The target is the UPF0102 protein ENL34_12030 from an unclassified Chloroflexota bacterium.

Target sequence: MSRTKVSLGRYGEEIAAQALIRNGLTLIARNWRCTYGEVDLIARSGGDLYFIEVRTRRGSTGPTPEQSLTWRKRLHMGNVARAYLGEHIDDAVHTWHLSFVAITVDAYNQPGRITFYRDLDGPPEELVLRTGDPQMMPPGITS

Starting antibody Fv, numbered sequentially along each chain: VH: EVQLVQSGAEVKKPGASVKVSCKASGYDITDDSTYWVRQAPGQGLEWIGEILLRYNYINFNEKFKSRATLTVDTSTSTAYLELSSLRSEDTAVYYCAREDPDFYWGQGTLVTVSS VL: DIQMTQSPSSLSASVGDRVTITCKASQNVYKYLAWFQQKPGKAPKGLIYSASKLYSGVPSRFSGSGSGTDFTLTISSLQPEDFATYYCQQQYSPPDTFGQGTKVEIK

Here is the predicted structure of the unmutated complex.
Amino acid sequence: MSRTKVSLGRYGEEIAAQALIRNGLTLIARNWRCTYGEVDLIARSGGDLYFIEVRTRRGSTGPTPEQSLTWRKRLHMGNVARAYLGEHIDDAVHTWHLSFVAITVDAYNQPGRITFYRDLDGPPEELVLRTGDPQMMPPGITS
Amino acid sequence: EVQLVQSGAEVKKPGASVKVSCKASGYDITDDSTYWVRQAPGQGLEWIGEILLRYNYINFNEKFKSRATLTVDTSTSTAYLELSSLRSEDTAVYYCAREDPDFYWGQGTLVTVSS
Amino acid sequence: DIQMTQSPSSLSASVGDRVTITCKASQNVYKYLAWFQQKPGKAPKGLIYSASKLYSGVPSRFSGSGSGTDFTLTISSLQPEDFATYYCQQQYSPPDTFGQGTKVEIK
């Protein structure tokens, strides 16, 4: 019998979106597309705009931007970001960043660590996903 | 548990085409590049091309550009390399690969081109 | 195309030896260089990315160094499972060319 399924990547994107919001960022867009491709999430904190790639891995060790985003992928990310900026003039934005969220999940698809790199070459920071909110759990996940 | 499983060995005559499949599991095939590399018997590794759907990007080694096609079927999580106008020098093991989080390779597909 | 030249093409060594393999690019590839190990009949395995970073599970006896055009893979104390062919690959400019390979054989 057919069931609605969500890929691990789509599940990770939802976890990331909720974690960013909980940690004080404003979510601007999801899966924004242009001729140069797609960015997973766009978020803002003050005058900083973040173009965010999300990667999710099963296990205890999350991916890093150095492993996941080769030089060519970073170039493509930049093209998408510049396309967005050209279409969306916002005087409140002073700078923008290519960013990365790493998520681990266990064998039962429960989120583990959620790590945010505001800049791809910058330090990581841990995001919290408080237990007081409903746990995001789609009906089924396949990869 | 990233895994890339390729189609079985093929024997072809010169002038024919071959289509090698690479089924991906453990990740979203649209989020990362699928690379294609070949290795002729007793020889080194040769980069064929790359397909990365997230950024609408396909690129080839110029040597193969006129004869190679890279596609992805997202509904089956399967990447394909098709190589046409085969010659005996196309005899090789063909690999698919991806880099995130570690560099994972398919098991290889031997394509033999002989008359 | 960026040409990648490895030296030596082959070498013989004993368990416990320090092995050094070099890779020279025909143009600046910055740090965008990877190293792979391949055993006969098997797919290659990633060792090093970004010139010097180890992939997960790669033993610490492997190390990489260099930037620009000159790169080195070092095995500090060769183990029996390290007899293989090693390839460098530049990942800066398509095509992502490989070196011709260096076969490390038991002496």

All structures and binding outcomes here are computer predictions, not measurements.

Round 1 makes heavy R54A in CDR-H2, and predicted binding is sharply reduced. In the template, heavy Arg54 forms salt bridges with target Asp40 and Glu53 and a backbone hydrogen bond with Glu38. The alanine variant has no reliable pose, which suggests that this acidic patch needs a positive partner.

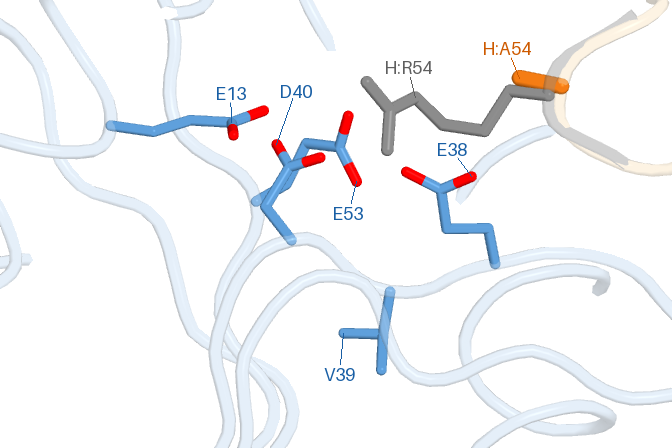
Heavy R54A near target Glu38, Asp40 and Glu53, with the old side chain gray, the new one orange and target residues blue. Only one of the repeated predictions is pictured each time, with dashes for its possible hydrogen bonds; only those that persist from model to model count as bonds in the text.

Round 2 tests heavy Y55N, which is computed to be strongly unfavorable. Heavy Tyr55 lies against target His76, Met77 and Val80 and hydrogen-bonds to Glu53. The variant cannot be placed with confidence; a small polar side chain probably leaves this largely hydrophobic helix face uncovered.

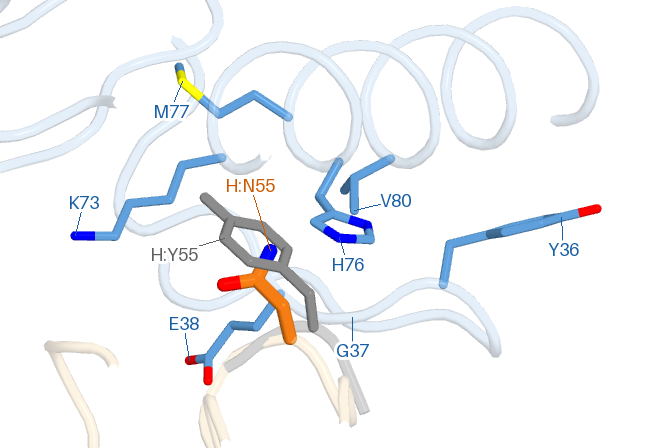
Heavy Y55N, overlaid on the template pose, beside target His76, Met77 and Val80.

Round 3 combines heavy N56R + heavy Y57F + light Y92N, and the modelled interaction gets much weaker. In the template, heavy Asn56 hydrogen-bonds to the backbone of target Thr35, heavy Tyr57 rests on target Arg72 and His76, and light Tyr92 contacts target Trp71. No dependable pose emerges, and the loss cannot be assigned to one mutation.

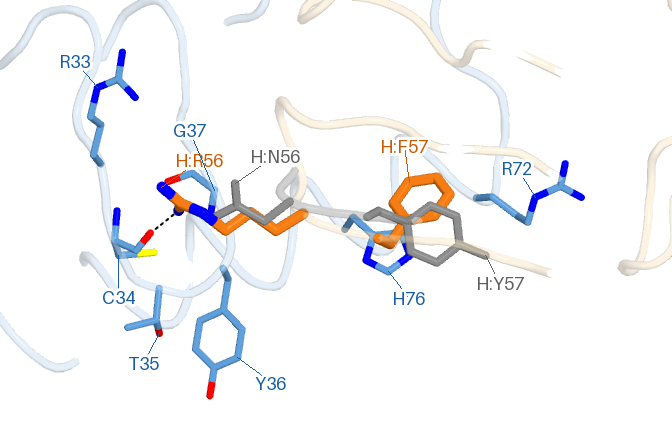
Heavy N56R + Y57F with target Thr35, Arg72 and His76.

With light Y32W in round 4, predicted binding is improved. The CDR-L1 tyrosine packs only against target Trp71, whereas tryptophan also reaches Thr70 and Arg74. Its larger ring likely buries more of this surface. The gain comes although heavy Tyr55 loses its hydrogen bond to target Glu53 and heavy Arg54 shifts its contacts. This variant becomes the template.

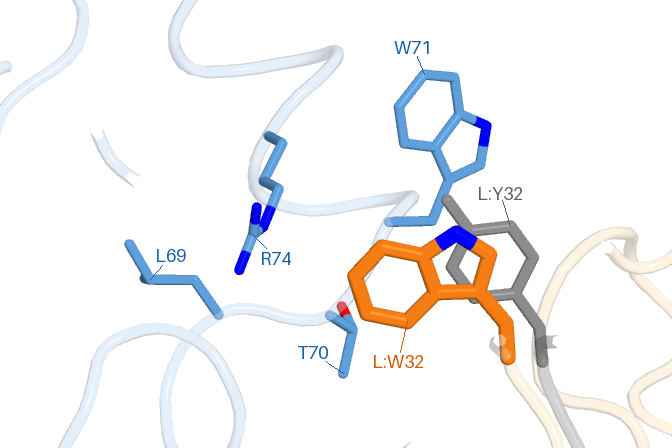
Light Y32W with target Thr70, Trp71 and Arg74.

Round 5 introduces light S50D + Y92R, and predicted binding is reduced. Light Ser50 only grazes target Glu66, and aspartate puts a potentially repulsive charge beside it. Light Arg92 keeps the contact with target Trp71. Elsewhere a backbone hydrogen bond forms, but heavy Asp32 loses a salt bridge to target Arg55 and light Trp32 leaves target Thr70. The template is retained.

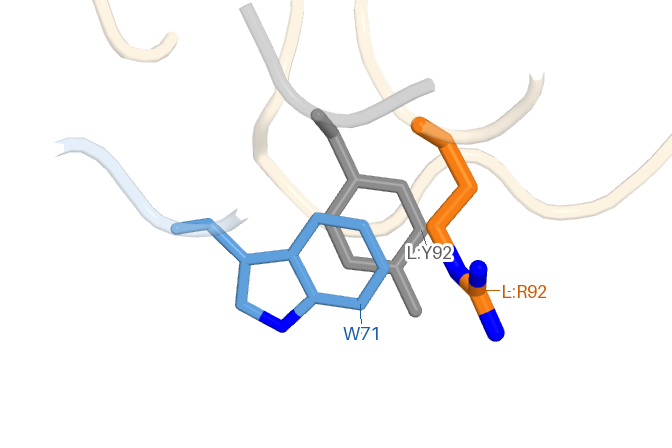
Light Y92R beside target Trp71.

In round 6, heavy Y57I + light S93V + light D96H is computed to be highly unfavorable. All three positions border target Arg72: heavy Tyr57 packs against it, light Ser93 brushes it and light Asp96 forms a salt bridge. The variant's pose is uncertain. Losing the ring or the charge could matter, but the mutations are not separated.

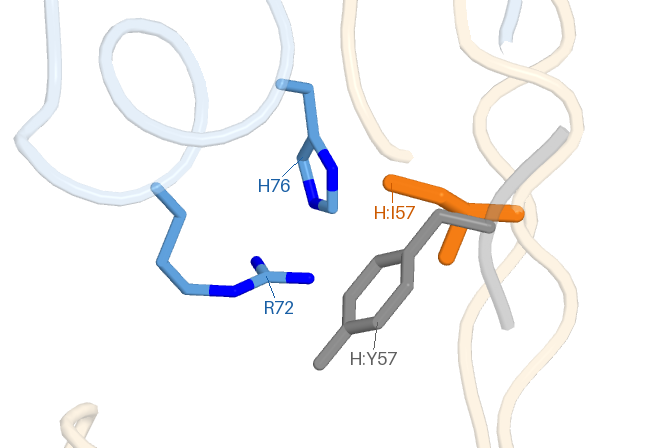
Heavy Y57I with target Arg72 and His76.

Round 7 makes heavy Y55H, and the modelled interaction becomes far weaker. Histidine hydrogen-bonds to target Glu53 but gives up the tyrosine's packing on His76, Met77 and Val80. Heavy Arg54 trades its salt bridge with target Glu53 for one with Glu13. New polar contacts apparently do not compensate for the lost hydrophobic cover.

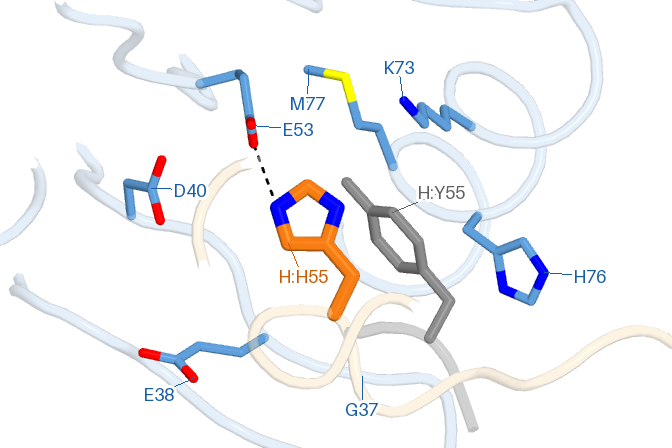
Heavy Y55H with target Glu53, His76 and Met77.

Round 8 changes CDR-H3 with heavy E99D + P101S, which is computed to be favorable. Heavy Asp99 sits against target Thr70, which the glutamate scarcely reaches. Heavy Ser101 gives up the proline's contact with target Arg57 but packs on Gln67 and pairs with its backbone. The loop may fit more closely, though neither mutation can be credited alone. Both enter the template.

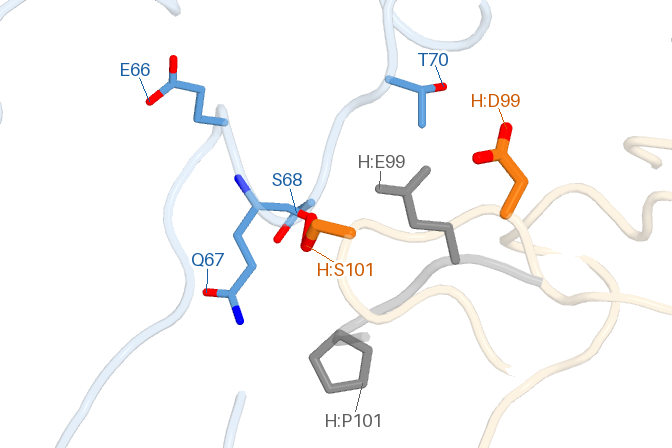
Heavy E99D + P101S with target Gln67 and Thr70, the previous binder overlaid on the new pose.

Round 9 tries heavy Y55H on this updated template, and predicted binding is again greatly reduced. The tyrosine here covers target Lys73, His76, Met77 and Val80, while the histidine variant has no trustworthy pose. A smaller, more polar ring seems insufficient in either background.

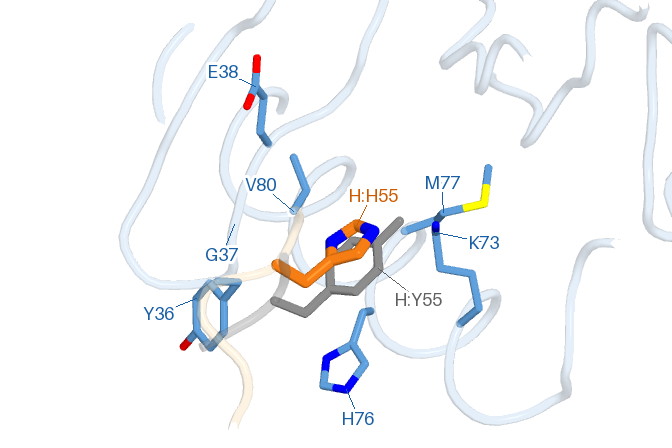
Heavy Y55H with target Lys73, His76, Met77 and Val80.

With heavy D31L in round 10, the modelled interaction gets stronger. In CDR-H1, the template's Asp31 makes only marginal contact with target Arg55 and Lys73, while Leu31 hydrogen-bonds to Arg55 through the backbone. That bond does not directly explain a preference for leucine. Removing a charge may help, since the aspartate lies near target Asp40 in the starting model. The mutation is carried forward.

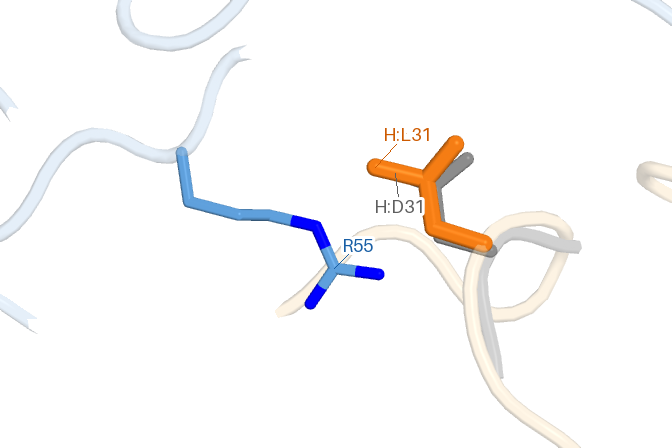
Heavy D31L beside target Arg55.

Round 11 pairs heavy D28E + S33V, and predicted binding is reduced by a wide margin. Heavy Glu28 just reaches target Ser7, where aspartate has no stable contact, and heavy Val33 presses on target Lys73, which serine only skims. Meanwhile heavy Leu31 loses its hydrogen bond and heavy Asp32 its packing on target Lys73. CDR-H1 may be displaced, although these changes hardly account for so large a drop.

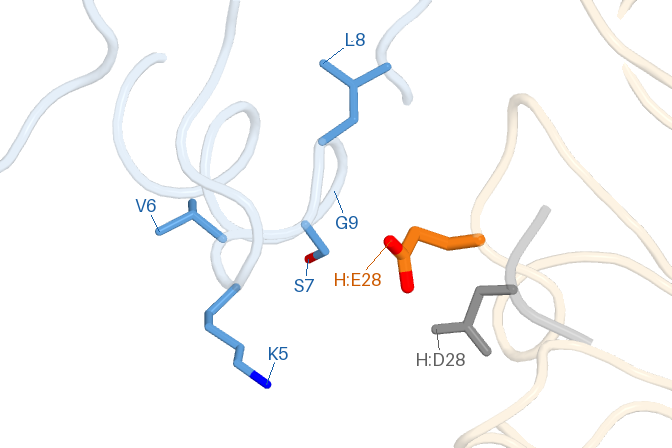
Heavy D28E near target Ser7.

In round 12, heavy L31F + D32A + Y55D makes the modelled interaction much weaker. The mutations enlarge heavy residue 31, remove the salt bridges from heavy Asp32 to target Arg55 and Lys73, and put a charge where heavy Tyr55 meets target Met77 and Val80. No reliable pose is found. The result agrees with the earlier polar replacements of heavy Tyr55 but isolates no cause.

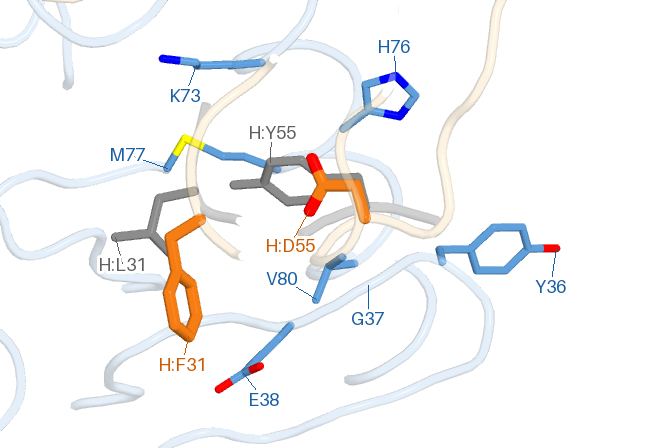
Heavy L31F + Y55D, overlaid on the template pose, with target Lys73, His76, Met77 and Val80.

Round 13 tests heavy Y35E, and predicted binding is essentially unchanged. The tyrosine is at the fringe of target Arg72, and glutamate makes no lasting target contact. An acid near this arginine evidently adds little without engaging it. The template keeps tyrosine.

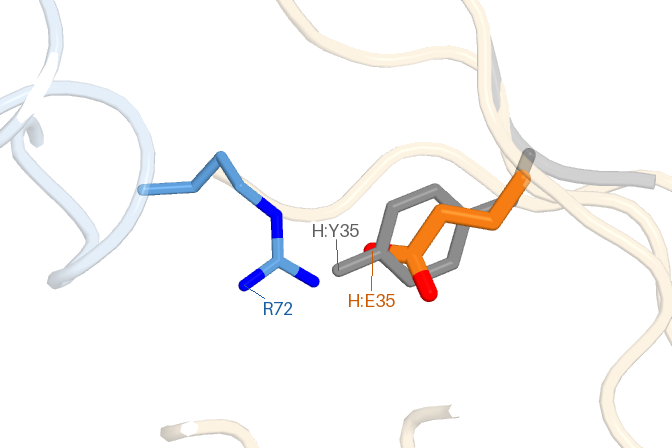
Heavy Y35E near target Arg72.

Light D96K, in round 14, is computed to be severely unfavorable. It replaces the CDR-L3 salt bridge partner of target Arg72 with a like charge, and the complex can no longer be modelled confidently. Together with round 6, this points to a need for an acid here.

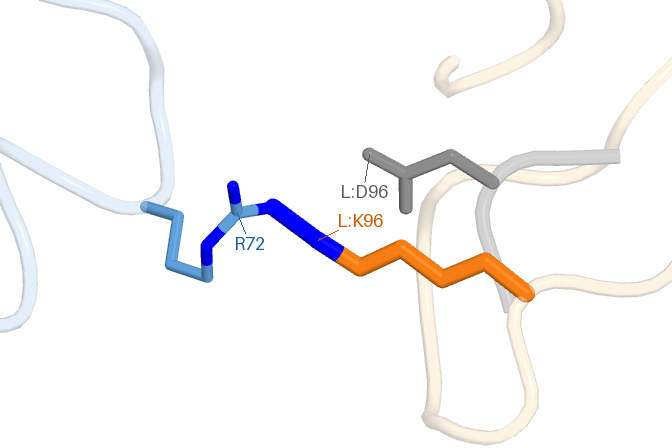
Light D96K beside target Arg72.

Round 15 combines heavy R54K + Y55F + D100G, and predicted binding is improved. Heavy Lys54 preserves the salt bridges to target Asp40 and Glu53 and the backbone bond to Glu38. Heavy Phe55 covers target His76, Met77 and Val80 and also contacts Lys73, so the tyrosine hydroxyl appears dispensable. Heavy Gly100, like the aspartate it replaces, has only glancing contacts. The source of the gain is unresolved, and all three mutations are kept.

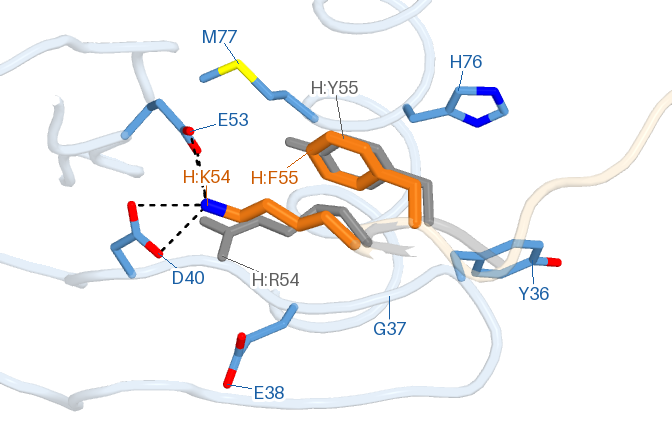
Heavy R54K + Y55F with target Asp40, Glu53, His76 and Met77.

The round 15 variant is the best design overall, with a confidently modelled interface and far stronger predicted binding than the start. It carries light Y32W and heavy D31L + R54K + Y55F + E99D + D100G + P101S.

Final sequence: VH: EVQLVQSGAEVKKPGASVKVSCKASGYDITLDSTYWVRQAPGQGLEWIGEILLKFNYINFNEKFKSRATLTVDTSTSTAYLELSSLRSEDTAVYYCARDGSDFYWGQGTLVTVSS VL: DIQMTQSPSSLSASVGDRVTITCKASQNVYKWLAWFQQKPGKAPKGLIYSASKLYSGVPSRFSGSGSGTDFTLTISSLQPEDFATYYCQQQYSPPDTFGQGTKVEIK

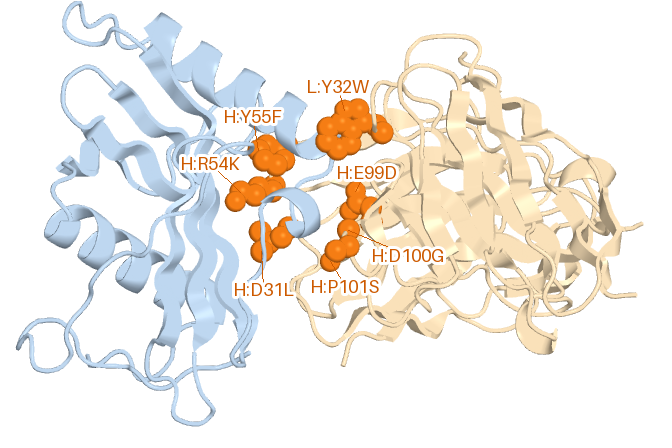
The final complex, with the target pale blue, the binder pale orange and side chains that differ from the start as orange spheres.

Against this target, the predictions favor matched charges around aromatic contacts. They call for arginine or lysine at heavy 54, facing target Asp40 and Glu53, and tyrosine or phenylalanine at heavy 55, over target His76, Met77 and Val80. Light Trp32 is preferred to tyrosine against target Trp71, and light Asp96 pairs with target Arg72.

The best model also uses acids at heavy 50 for target Arg72, heavy 32 for target Arg55 and Lys73, and heavy 99 for target Lys73, with rings at heavy 57 and light 92, although none of these is tested alone. Leucine is favored over aspartate at heavy 31, and CDR-H3 accommodates small residues along target Gln67 and Thr70. The predictions most clearly disfavor removing the charge at heavy 54, placing smaller polar residues at heavy 55 and reversing the charge at light 96.